# Mutating a minibinder against an AsnC/Lrp ligand binding domain

The target is the transcription regulator AsnC/Lrp ligand binding domain-containing protein from candidate division MSBL1.

Target sequence: MVIFAGALFLINTRSNATKDVFDSIGNQKGIQKTEMLTGPHDIMALAKTKDMREIKHKLIREIRSIKGVKKTITCLFIEYGSCEATTPPNWMKC

Starting binder: SDDSWRKDILMAIRQLLRKLRAMVKAGESEEDIEEVASAIRQAAKFVSPKNRKEIERELKEIMEEVKKNAQ

Co-folded model of the target and the binder:
Amino acid sequence: MVIFAGALFLINTRSNATKDVFDSIGNQKGIQKTEMLTGPHDIMALAKTKDMREIKHKLIREIRSIKGVKKTITCLFIEYGSCEATTPPNWMKC
Amino acid sequence: SDDSWRKDILMAIRQLLRKLRAMVKAGESEEDIEEVASAIRQAAKFVSPKNRKEIERELKEIMEEVKKNAQ
């Protein structure tokens, strides 16, 4: 059984900061995907790692600290190596 | 190539839906509930059309409950 910790970030940025924030997030270790959005949120980012503490204690703080980030929604999730028939554990901070 | 992260986004959306349902049951503010619902709508654009339709249907049902509980 392999456990991965993941996070989905929905991010709002200051005006004229979106590209710089996008690039900064994409440079963060553990970020697998970033996308520009056209809705109320400006950026979506997906992180995945084998170490949940890296996400909870390091990555979330680093993203919130990027110049130009105004607001974040973070959804933490756990993925087990085979979760076809199982419900993932509840995510208390989502 | 890109198929694995699409599955990861689907997993995250399912957790957001669970969070949203819990927020509704807990009577959290409509502003906080709509913020999570908006996050789900945005993320759903990156999953398969089949999964997106299912997510949007479930989200509509939850949001109808919110309006009902607000009265």

All structures and binding effects here are computed predictions, not measurements.

## Round 1: M11I and Q42S

This pair is expected to help and becomes the running best. Binder I11 keeps methionine's contacts with target F77 and E79. S42 trades glutamine's hydrogen bond to the target G39 backbone for one to H41, and rests against L10 and H41. The shorter side chain may let helix 2 settle closer, since binder A39 now reaches target I73 and binder K45 bonds to the target T38 backbone.

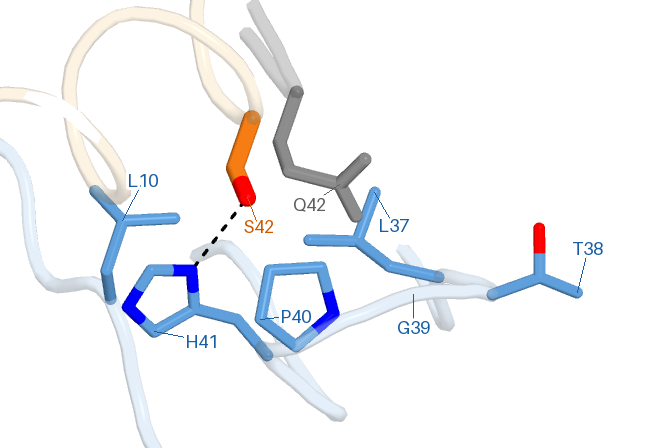
Q42S beside target L10, G39 and H41, with the old side chain gray, the new one orange and target residues blue. Here and below, any dashes link polar atoms that lie close in one sampled model; the text counts only contacts that most of the models share.

## Round 2: E35L and F46H

Predicted binding is much weaker. No reliable pose emerges, leaving only the old contacts as clues. Leucine cannot keep binder E35's salt bridge to target K71, and histidine may be too polar for the patch binder F46 covers: target E35, L37 and M44.

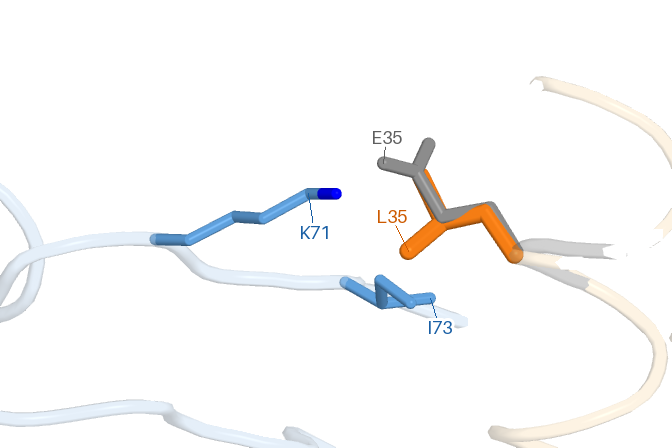
E35L laid onto the earlier pose, near target K71 and I73.

## Round 3: S38D and F46Y

The modelled interface deteriorates. Binder Y46 retains phenylalanine's partners and D38 leans on target P40, but binder S42 and E35 lose their packing against target H41 and K71, respectively. Either the added charge or the added hydroxyl could be unsettling helix 2.

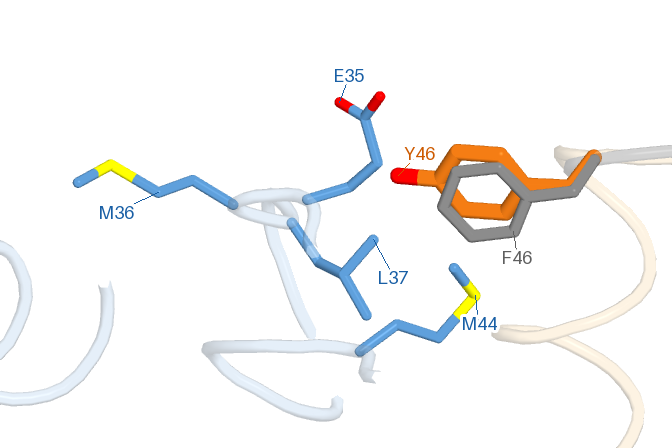
F46Y near target E35, L37 and M44, with the old binder laid onto the new pose.

## Round 4: A12S and L16I

A large predicted loss follows, and the binder cannot be placed with confidence. In the running best, A12 nestles against target L8 and F77, and binder L16 meets target C75. A hydroxyl may suit that nonpolar site poorly, while isoleucine's branch near the backbone may strain helix 1.

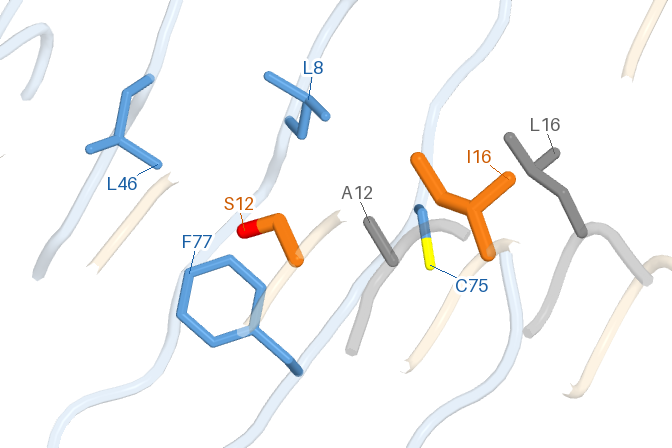
A12S and L16I facing target L8, C75 and F77.

## Round 5: W5M and A43D

These mutations are expected to hurt badly, and they yield no dependable pose. Methionine removes the broad ring lying against target K33. Aspartate puts a charge where binder A43 grazes the nonpolar target L8, plausibly a costly place to shed water.

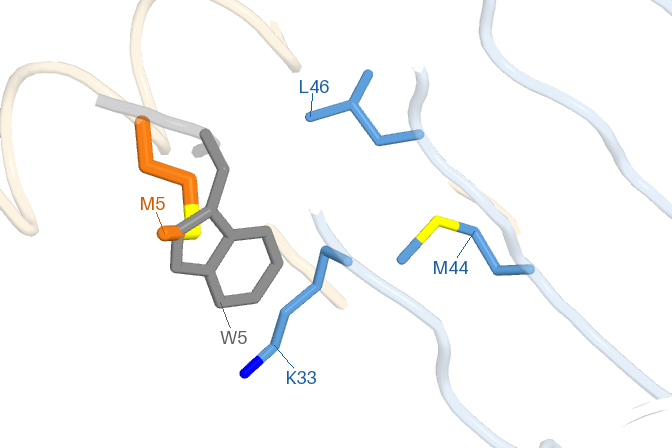
W5M laid onto the earlier pose, beside target K33, M44 and L46.

## Round 6: I9V and L16M

Predicted binding is much stronger, and both mutations join the running best. Binder V9 contacts target L46 in place of M44, which binder W5 now reaches; the smaller valine may make room for the ring. Binder M16 stays on target C75, perhaps fitting better through its flexibility. Binder E35 loses its packing against target K71 but keeps the salt bridge. Neither mutation can be credited alone.

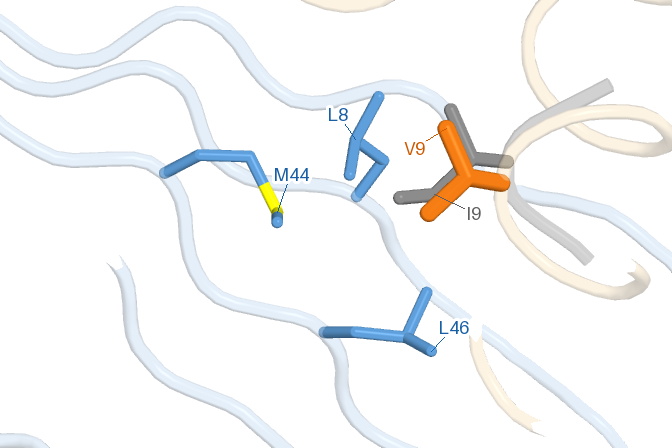
I9V among target L8, M44 and L46.

## Round 7: W5G and A12I

The modelled interface deteriorates sharply, leaving the pose uncertain. Glycine gives up tryptophan's contacts with target K33 and M44 and tends to loosen helices. Isoleucine may be too bulky for alanine's place against target L8 and F77.

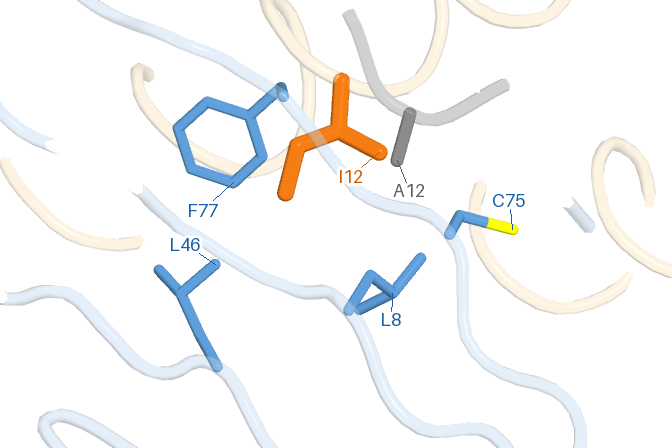
A12I beside target L8, L46, C75 and F77.

## Round 8: V9I and E35I

The result is a large predicted loss. Binder I9 returns to target M44 and binder W5 loses that contact, supporting the idea that they compete for space. Binder I35 still touches target I73 but forfeits the salt bridge to K71, a second plausible cost.

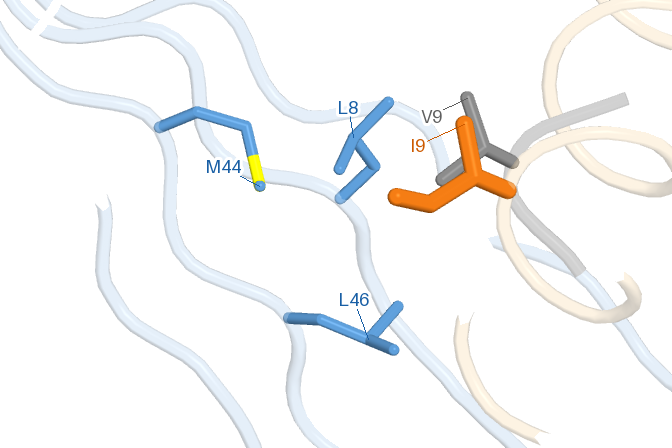
V9I with target L8, M44 and L46.

## Round 9: S42N and F46L

Predicted binding is far weaker. Binder N42 preserves the hydrogen bond to target H41, but its packing shifts from L10 and H41 to P40. Binder L46 meets the same residues as phenylalanine, though it probably covers them less fully.

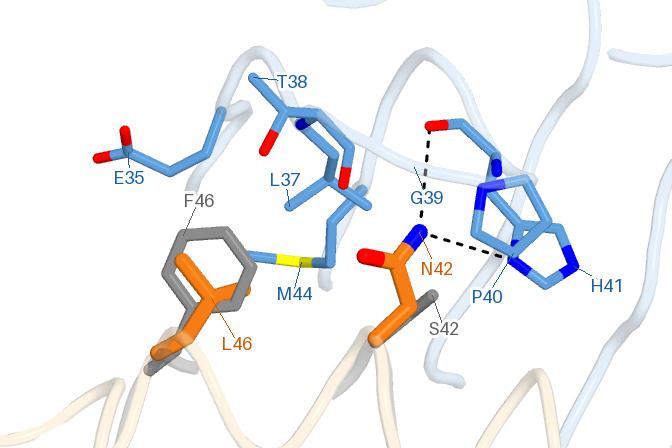
S42N and F46L near target L37, P40, H41 and M44.

## Round 10: M16Q and E35A

Together these are expected to hurt greatly. Binder Q16 stays on target C75 and bonds to the L76 backbone, while binder Q15 bonds to the target I78 backbone. However, binder A35 loses the salt bridge and only brushes target I73, and binder I11 leaves target F77. The new hydrogen bonds apparently cannot compensate, perhaps because they merely replace bonds to water.

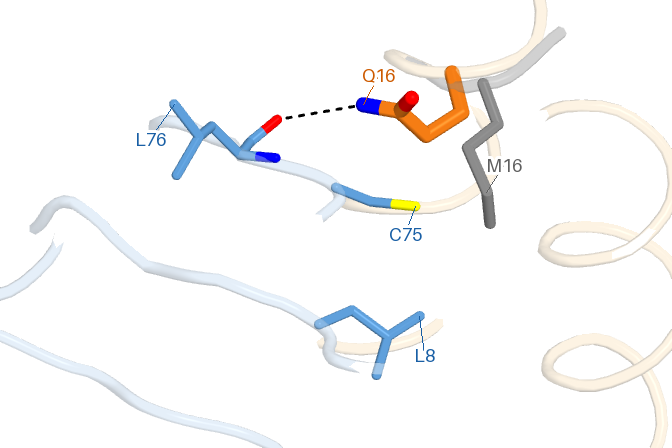
M16Q beside target L8, C75 and L76.

## Round 11: A12G and E35K

This pair brings a steep predicted loss, with no trustworthy pose. Glycine removes the methyl group resting on target L8 and F77. Lysine likely turns the attraction to target K71 into repulsion.

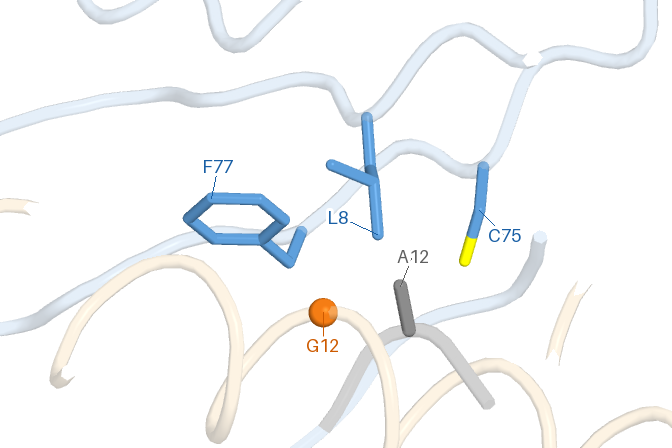
A12G facing target L8, C75 and F77.

## Round 12: W5R and M16I

Predicted binding weakens markedly, and the binder's placement is unresolved. Arginine would bring positive charge beside target K33, while isoleucine offers target C75 a stiffer, branched partner. Either could be responsible.

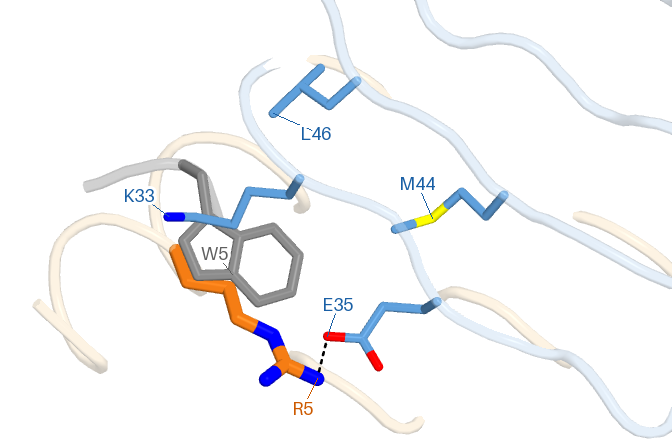
W5R near target K33, E35, M44 and L46.

## Round 13: K19D and I55V

The modelled interface improves, so both mutations carry forward. Neither binder position, 19 in helix 1 or 55 in helix 3, touches the target consistently before or after. Elsewhere, binder Q15 gains contact with target F77 as binder D8 loses it. The contacts do not clearly explain the gain.

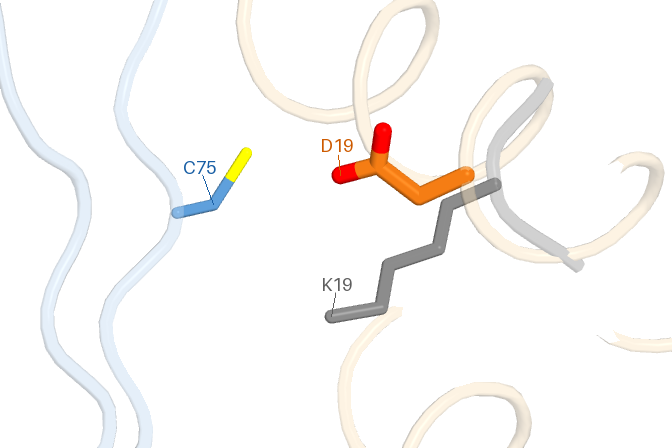
K19D shown with target C75.

## Round 14: S38N and A39L

The predicted loss is large. Binder L39 presses against target L10, H41 and I73, which alanine only skims, and reaches W91; binder N38 meets target P40. Meanwhile binder S42 loses its packing against target L10 and H41, and binder Q15 leaves target F77. The added bulk may displace better contacts.

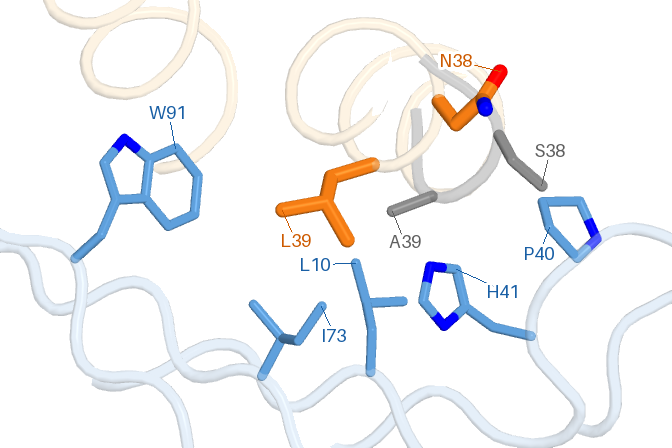
A39L and S38N among target L10, P40, H41, I73 and W91.

## Round 15: D8L and S42Q

These mutations are expected to hurt. The new leucine touches target F4, Q32, K48 and F77 but sacrifices the K48 salt bridge. Binder Q42 bonds to the target H41 backbone and trades L10 for P40. Binder K45 loses its bond to target T38, and binder W5 leaves target M44. Wider nonpolar contact seems not to repay these losses.

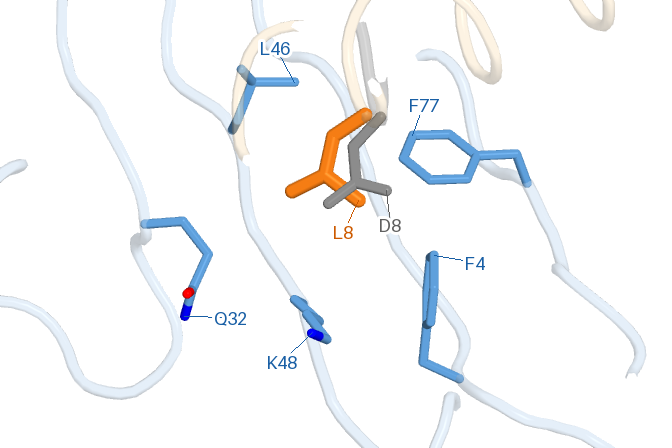
D8L beside target F4, Q32, K48 and F77.

## Round 16: S4N and F46M

Predicted binding is weaker. Binder position 4 has no lasting target contact in either form, and M46 keeps phenylalanine's partners. Binder V9 and K45 even gain contacts, so the contacts leave the loss unexplained. A flat, rigid ring may simply fit better at position 46.

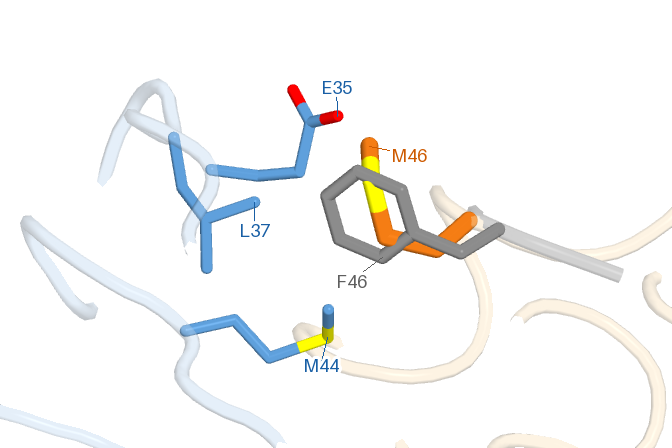
F46M against target E35, L37 and M44.

## Round 17: W5D and S38T

The modelled interface deteriorates severely. Binder D5 forms a salt bridge with target K33 and touches L46, but gives up tryptophan's contacts with target E35 and M44. Binder T38 meets target P40, and binder Q15 leaves target F77. A charge pair may be a poor substitute for a broad aromatic surface.

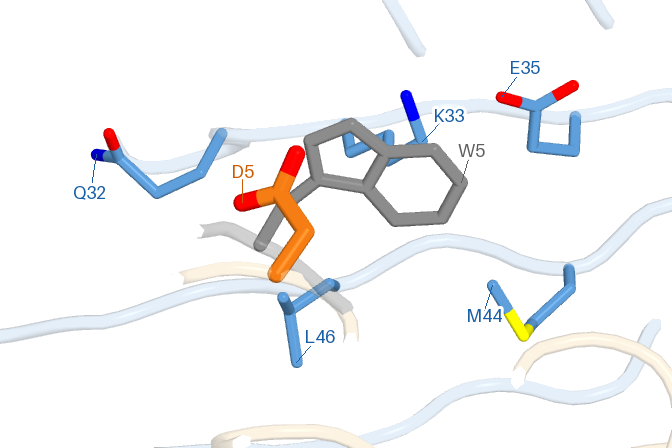
W5D near target K33, E35, M44 and L46.

## The overall best design

The round 13 design finishes best, with much stronger predicted binding than the start and a confidently modelled interface. It carries I9V, M11I, L16M, K19D, Q42S and I55V.

Final binder: SDDSWRKDVLIAIRQMLRDLRAMVKAGESEEDIEEVASAIRSAAKFVSPKNRKEVERELKEIMEEVKKNAQ

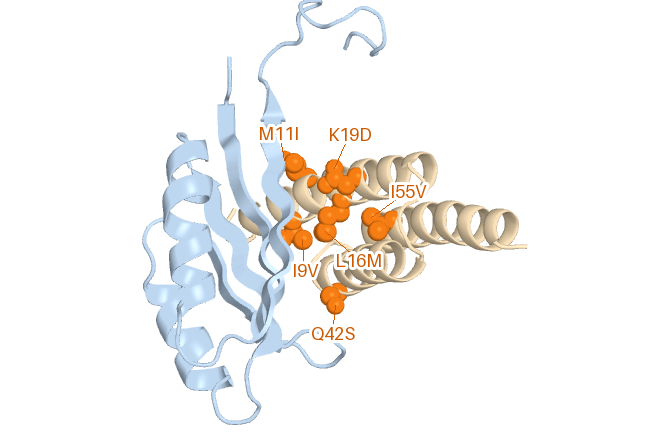
The final complex, with the target pale blue, the binder pale orange and side chains that differ from the start as orange spheres.

## What this target wants

Because mutations come in pairs, preferences at single positions are inferences. On binder helix 1, the predictions favor a mostly nonpolar face fitted to the target's strands. Broad W5 covers target K33, E35 and M44, with compact binder V9 nearby. Small A12 fits against target L8 and F77, while binder I11, Q15 and flexible M16 cover the patch around target F77 and C75.

On helix 2, they favor small, polar S42 at target L10 and H41, binder K45 at the target T38 backbone, and phenylalanine at position 46 over target L37 and M44. Two binder acids, D8 and E35, pair with target K48 and K71.

The predictions argue against removing those acids, replacing binder W5 or F46, changing the size or polarity of A12, or enlarging positions 38, 39 and 42. They favor a close fit that preserves the salt bridges and aromatic contacts over additional contacts gained at their expense.